Client: What surface does this 70-residue minibinder cover on its target, an FCP1 homology domain-containing protein from Comamonadaceae?

Target sequence: MRKILFLDVDGVLNSVKSCAALGGYPHELTSREGFDWIAIKLLQRLCDSSGVQIVMSSAWRAWNKPEDFAKAFDLPVIDSTPRLHTKRGEEIQAWLDANDDIEAYVILDDDSDMLDSQQERFIKTNAKEGLTWTDFSKVCALFGESPFSGAARDREWKAREDARKPIAILIGEGAQ

Starting binder: PPVLFRDAEGRSVLRPKTPAQLKVARRLMRENGVYLADGPEIVLTAEERDILIRAYRAAPGEESELRVLD

This is the structural model for those sequences.
């Protein structure tokens, strides 16, 4: 039985806030410093602790394969919804209908074109803010998970940084 | 900005340059009853082309930029 997060990018992993703070929106997955890494790390913690897997439901999937997202975000992205000429909710439902053993799902998106049957599973972000703590806590609750799970990865990262290098070198796990 | 042009066969084609531009185009068109496919180039009917141009013209701020090539 699988737990699936249907994940958007724009308005979730970036926002008007991150655009203003960071000098623009990212145009490609490799533009790492353009994304909201606090949001991404929260999702990493959820996935690591709970076994939640991610299916991309984003315009970005027209340019990127599931493995590209998985590599860029260090997230368990296993698939993308089909690209149909219809509502996002219909694309999500088509994926659900084609896949067995789904225990629970959550939709995380800033748009509102989900199906009526999906509304109790839909966490709508504010595109100005992106994924907030409140939104993340609701996602975790719908999966029956604690929002504080996954702290081990953060402790490992911090211990490595504290022990090894000046901050300027370390901000880059990839430069910042 | 996204580019609206005619291909060699005379078909109207929308080319968003980034995923964010595609998302804006999809939202504007959805607000006008049209669901665009997700793709790097999208073939439009004549009616969809007219709706797109009007939607961008009416859109506020930076989202209103559309480059139309004949």
């Amino acid at each position: 039985m699988r737990k699936i997060l249907f994940l958007d990018v724009d308005g979730v992993l970036n926002s008007v806030k991150s655009c203003a703070a960071l000098g623009g929106y990212p145009h490609e997955l490799t533009s790492r410093e353009g994304f909201d890494w606090i949001a991404i790390k929260l999702l990493q913690r959820l996935c690591d602790s709970s076994g939640v897997q991610i299916v991309m439901s984003s315009a970005w999937r027209a340019w990127n394969k599931p493995e590209d997202f998985a590599k860029a975000f260090d997230l368990p992205v296993i698939d993308s919804t089909p690209r149909l000429h219809t509502k996002r909710g219909e694309e999500i439902q088509a994926w659900l209908d084609a896949n067995d053993d789904i225990e629970a799902y959550v939709i995380l998106d800033d748009d509102s074109d989900m199906l009526d049957s999906q509304q109790e599973r839909f966490i709508k972000t504010n595109a100005k803010e992106g994924l907030t703590w409140t939104d993340f806590s609701k996602v975790c609750a719908l999966f029956g998970e604690s929002p504080f799970s996954g702290a081990a990865r953060d402790r490992e990262w911090k211990a490595r940084e504290d022990a090894r290098k000046p901050i300027a070198i370390l901000i880059g796990e990839g430069a910042q | 900005p996204p580019v609206l042009f005619r291909d060699a066969e005379g078909r109207s084609v929308l080319r968003p340059k980034t995923p964010a531009q595609l998302k804006v185009a999809r939202r504007l068109m959805r607000e006008n009853g049209v669901y665009l496919a997700d793709g790097p180039e999208i073939v439009l009917t004549a009616e969809e082309r007219d709706i797109l141009i009007r939607a961008y013209r009416a859109a506020p701020g930076e989202e209103s930029e559309l480059r139309v090539l004949d």

Consultant: It covers an acidic cluster (D8, D10, D110, D111, D113), a hydrophobic helical patch (A59, W60, W63) and the loop from R83 to K87. The binder meets them with its first helix and the following loop. Nothing here is measured: the structures and all effects on binding are computed predictions.

Client: Each trial builds on the best design so far, the parent. What does K23R do in the binder's first helix?

Consultant: It is strongly disfavored by the calculation. Binder K23 forms salt bridges with target D8 and D110 and hydrogen-bonds to the D10 backbone. With arginine, no reliable binding arrangement emerges. The charge is unchanged, so the broader guanidinium group may fit poorly.

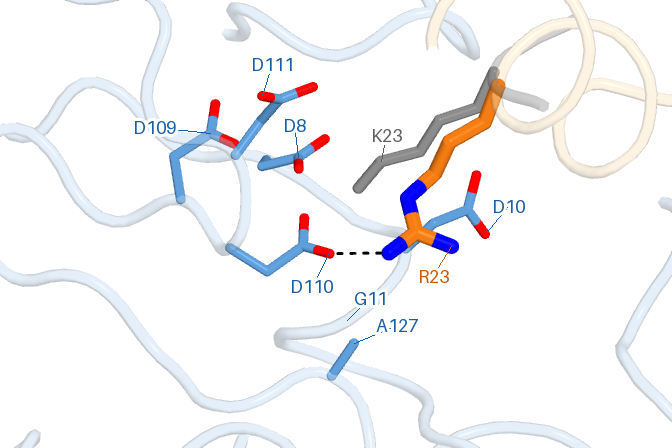
Binder K23R near target D8, D10 and D110, with the old side chain gray, the new one orange and target residues blue. In every panel, a dashed line is a polar contact in that particular model; the discussion ignores those that don't recur across predictions.

Client: What about Y35N in the binder's loop?

Consultant: It is far inferior by the score. Tyrosine rests against target T86 and K87, whereas the variant cannot be placed with confidence. Small, polar asparagine probably cannot replace the ring's packing surface.

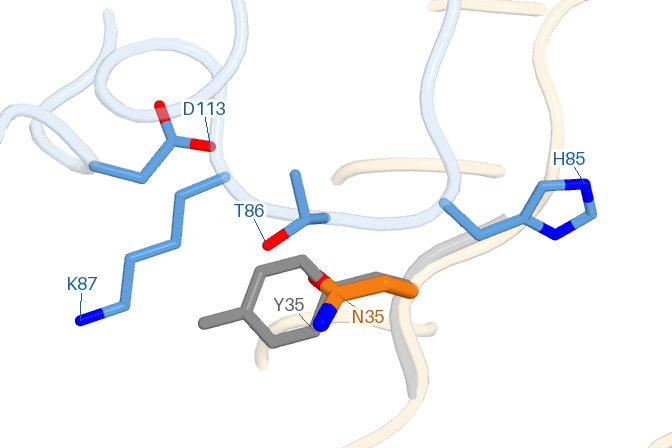
Y35N, laid onto the parent's pose, with target H85, T86 and K87.

Client: And A20Y with R30N, both in the helix?

Consultant: Together they are expected to enhance affinity greatly, and both enter the parent. Binder Y20 lies against target D10 and Y25, while N30 replaces salt bridges to target D111 and D113 with a hydrogen bond to D113. Binder K23, R26 and R27 gain salt bridges to target D111, D113 and D110, respectively. This trial alone cannot apportion the credit.

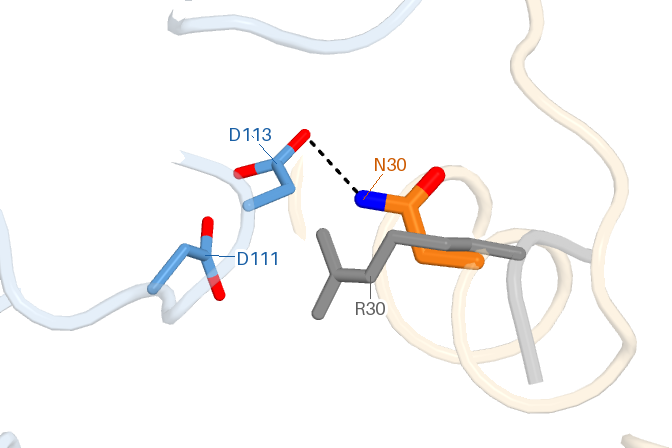
R30N beside target D111 and D113.

Client: How does Y35L fare?

Consultant: The calculation disfavors it heavily. Leucine only grazes target H85, T86 and K87, and binder R26 loses its salt bridge to target D113. Hydrophobicity alone seems insufficient without the ring's reach and flat shape.

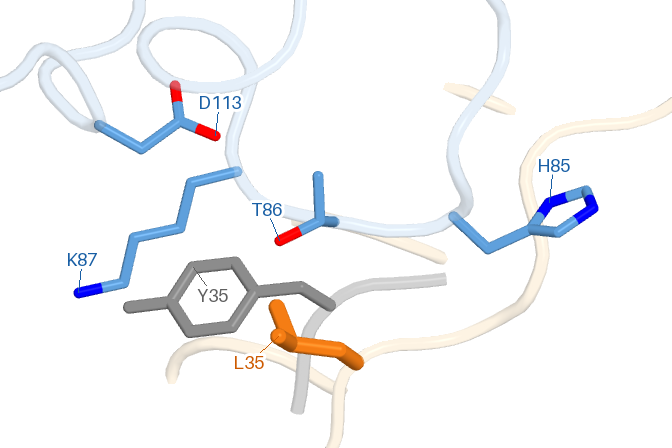
Y35L with target H85, T86, K87 and D113.

Client: What happens with G39L in the loop?

Consultant: It is superior by the score and is carried forward. Like glycine, leucine only brushes the target, here at A62, R83 and H85. Binder P19 gains contact with target H27, and binder P40 with target A62, so the benefit may be indirect.

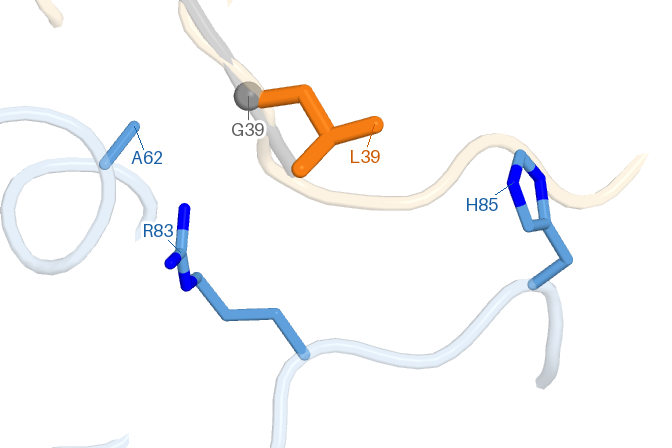
G39L near target A62, R83 and H85.

Client: And its neighbor, D38Y?

Consultant: That is expected to reduce affinity. Binder D38 forms salt bridges with target R61 and R88. Tyrosine contacts both and hydrogen-bonds to R88, but this apparently does not make up for the lost negative charge.

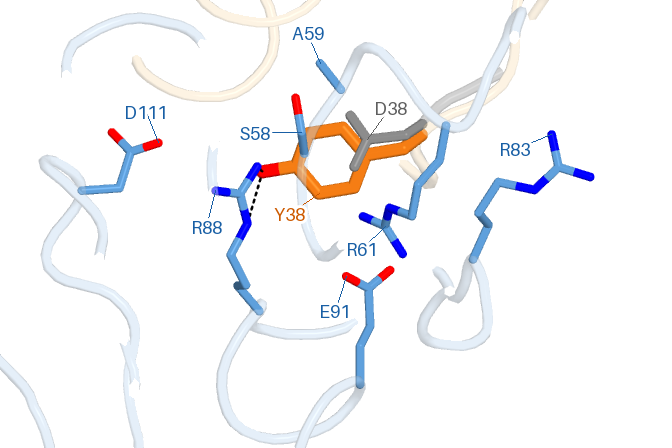
D38Y among target R61, R83, R88 and E91.

Client: What does A37W do in the same loop?

Consultant: By the score, it is much inferior to the parent. Alanine nestles against target L84 and H85, with its backbone hydrogen-bonded to H85. Tryptophan keeps no consistent contact, suggesting that its bulk prevents this close approach.

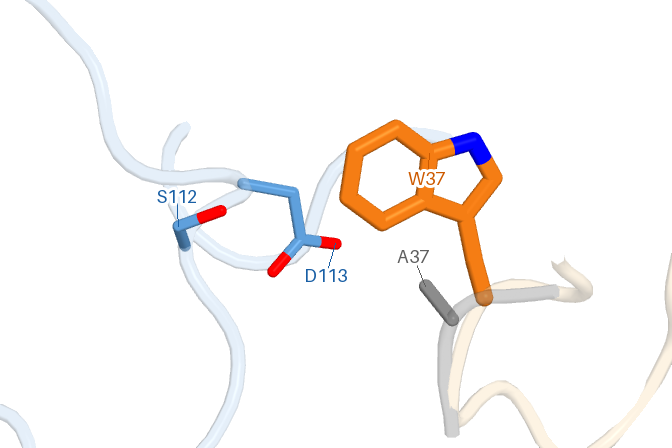
A37W, with the parent laid onto the new pose, and target S112 and D113.

Client: Back in the helix, what about L22D?

Consultant: It is sharply disfavored by the calculation. Leucine sits against target A59 and W63, while the variant has no dependable pose. Burying a carboxylate on that hydrophobic patch is probably costly.

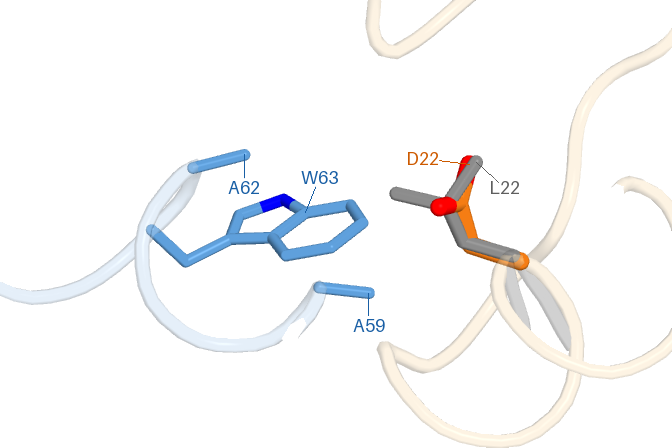
L22D with target A59, A62 and W63.

Client: How about the loop substitution L36R?

Consultant: It is expected to reduce affinity greatly. Leucine only skims target L84 and H85, yet arginine leaves the binder's placement uncertain. Those light contacts do not explain so large an effect.

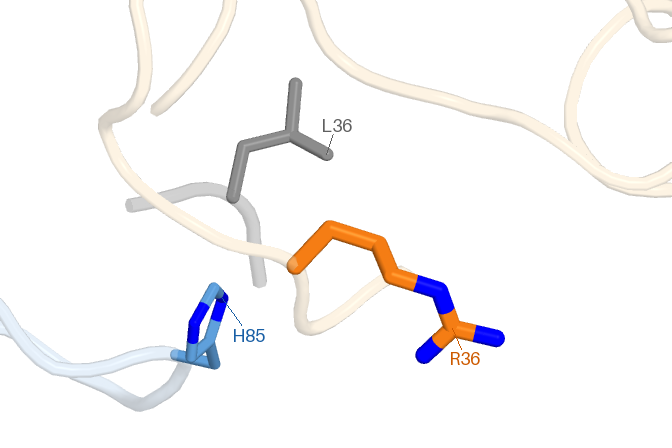
L36R near target H85.

Client: What is the outcome for K23H?

Consultant: It is inferior by the score. Histidine still touches target D10 and hydrogen-bonds to D110, but the salt bridges to D8, D110 and D111 disappear. Being shorter and mostly neutral, it likely complements the acidic cluster only partly.

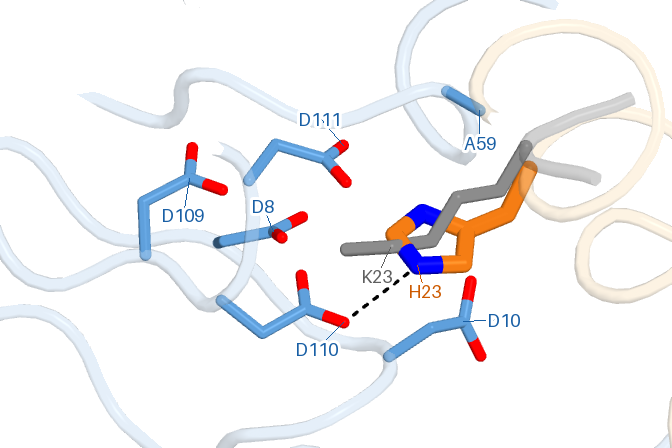
K23H among target D8, D10, D110 and D111.

Client: And Y20A, restoring the starting residue?

Consultant: It is about level by the score, so the parent keeps Y20. Alanine gives up packing against target Y25 and scarcely reaches D10, at little apparent cost. This suggests that R30N supplies most of the gain from the earlier pair.

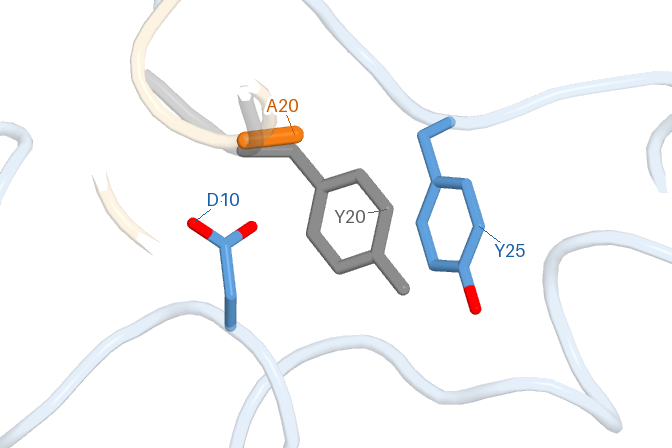
Y20A beside target D10 and Y25.

Client: What does P40R do in the loop?

Consultant: The calculation favors it, and it joins the parent. Arginine lies against target A62 and W63, just as proline does, while binder P16 and P19 lose contact with target W63 and H27, respectively. The contacts leave the gain unexplained.

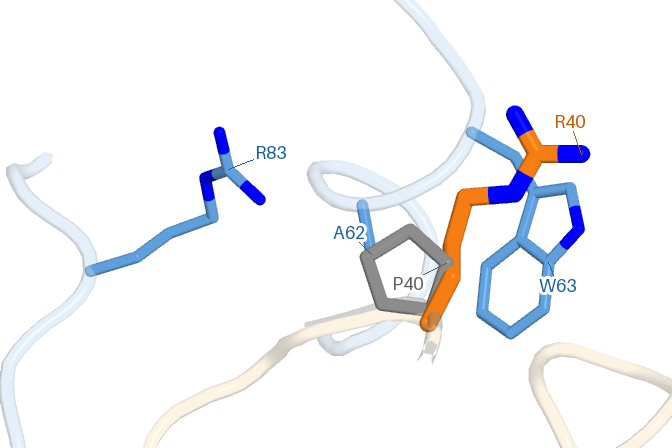
P40R with target A62, W63 and R83.

Client: How does K23L compare with that parent?

Consultant: It is far inferior by the score. Leucine retains contact with target D10 but loses the salt bridges and the backbone hydrogen bond. Taken with arginine and histidine, this suggests the site needs both lysine's charge and its slender shape.

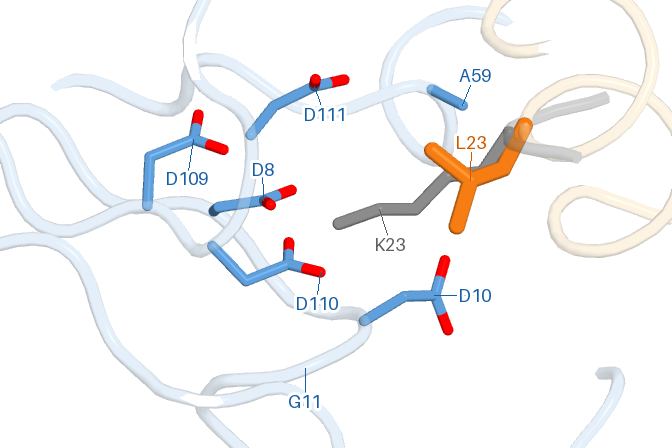
K23L among target D8, D10, D110 and D111.

Client: And R40W?

Consultant: This substitution is expected to reduce affinity. Tryptophan meets target W63 but loses A62, which both proline and arginine contact. Its large, rigid ring may fit less well across the two residues.

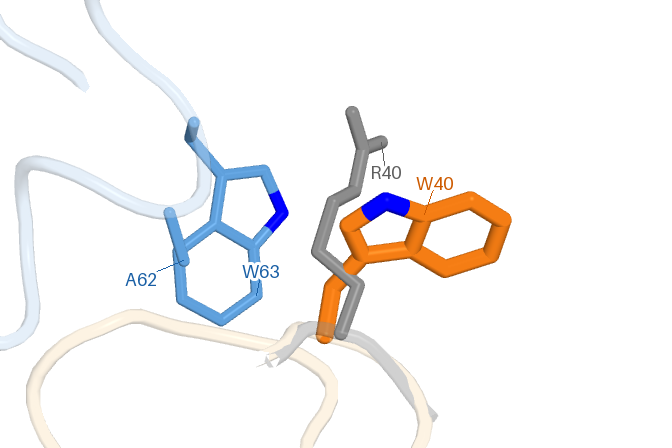
R40W beside target A62 and W63.

Client: What about L22Y?

Consultant: The calculation strongly disfavors it. Tyrosine keeps target A59 but loses W63, and binder A37 and D38 each shed a packing contact. New polar contacts from binder R26 and R40 apparently do not compensate. Alongside L22D, this points to a moderately sized, nonpolar side chain here.

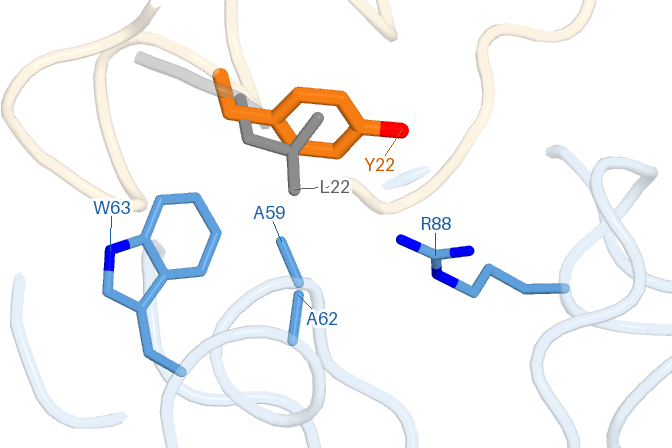
L22Y with target A59, A62, W63 and R88.

Client: What happens when Y35F and D38N come together?

Consultant: The pair is much inferior by the score. Phenylalanine preserves the packing against target T86 and K87, while asparagine trades the salt bridges with target R61 and R88 for a hydrogen bond to the A59 backbone. The lost charge is a plausible cause, but the missing tyrosine hydroxyl could also matter.

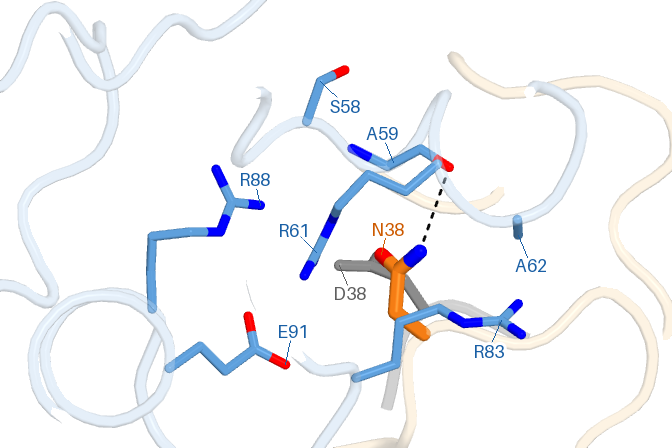
D38N among target A59, R61, R83 and R88.

Client: How does Y35R fare?

Consultant: It is expected to reduce affinity substantially. Arginine still contacts target T86 and K87 and adds a salt bridge to D113, but brings positive charge close to K87. Binder R26 and N30 also lose their hydrogen bonds to target T86 and D113. Repulsion and disturbed neighbors may outweigh the new bridge.

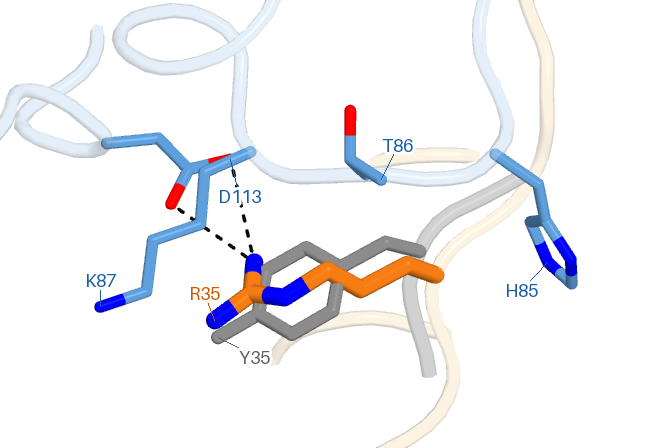
Y35R with target H85, T86, K87 and D113.

Client: And Y20Q?

Consultant: The calculation shows no real preference, and Y20 stays. Glutamine hydrogen-bonds to target D10, H27 and the P26 backbone, while binder K23 loses its salt bridge to target D111. As with alanine, the position appears tolerant, and extra hydrogen bonds need not improve a design.

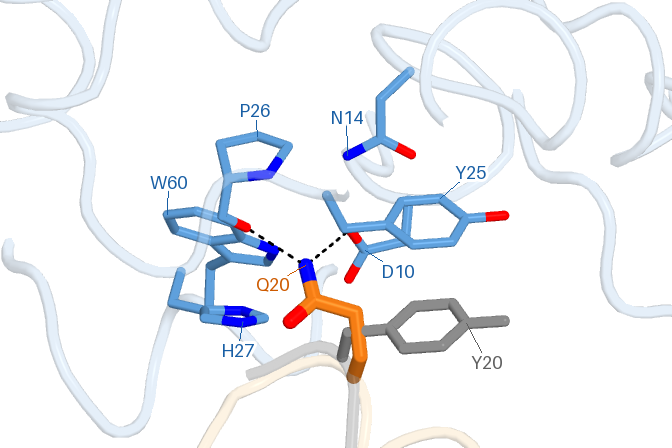
Y20Q near target D10, Y25, P26 and H27.

Client: Which design is best overall?

Consultant: The one carrying A20Y, R30N, G39L and P40R. It is far superior to the start by the score, and its interface is predicted with confidence.

Final binder: PPVLFRDAEGRSVLRPKTPYQLKVARRLMNENGVYLADLREIVLTAEERDILIRAYRAAPGEESELRVLD

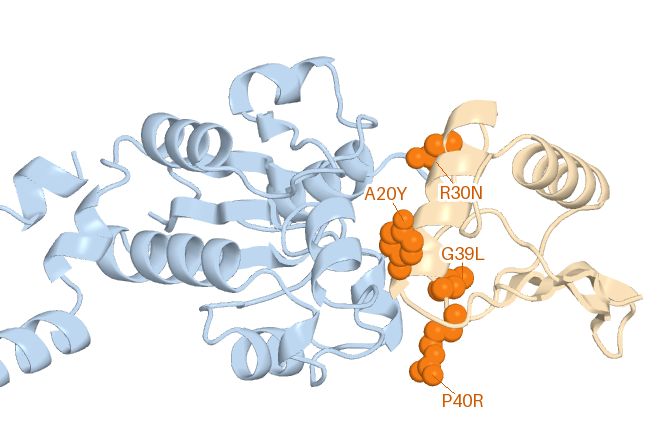
The final complex, with the target pale blue, the binder pale orange and side chains that differ from the start as orange spheres.

Client: So what does this target want from a binder?

Consultant: In the binder's helix, the predictions favor lysine at 23 for the target's acidic cluster and leucine at 22 for target A59 and W63. In the binder's loop, they favor tyrosine at 35 against target T86 and K87, a small alanine at 37 beside target H85, and aspartate at 38 to pair with target R61 and R88.

They also favor binder L36, L39 and R40, for reasons the contacts leave unclear, and probably N30 facing target D113. Position 20 accepts alanine, tyrosine or glutamine about equally. The predictions argue against replacing K23 even with arginine, putting charge or a large ring at 22, removing the ring at 35, adding bulk at 37 or neutralizing 38.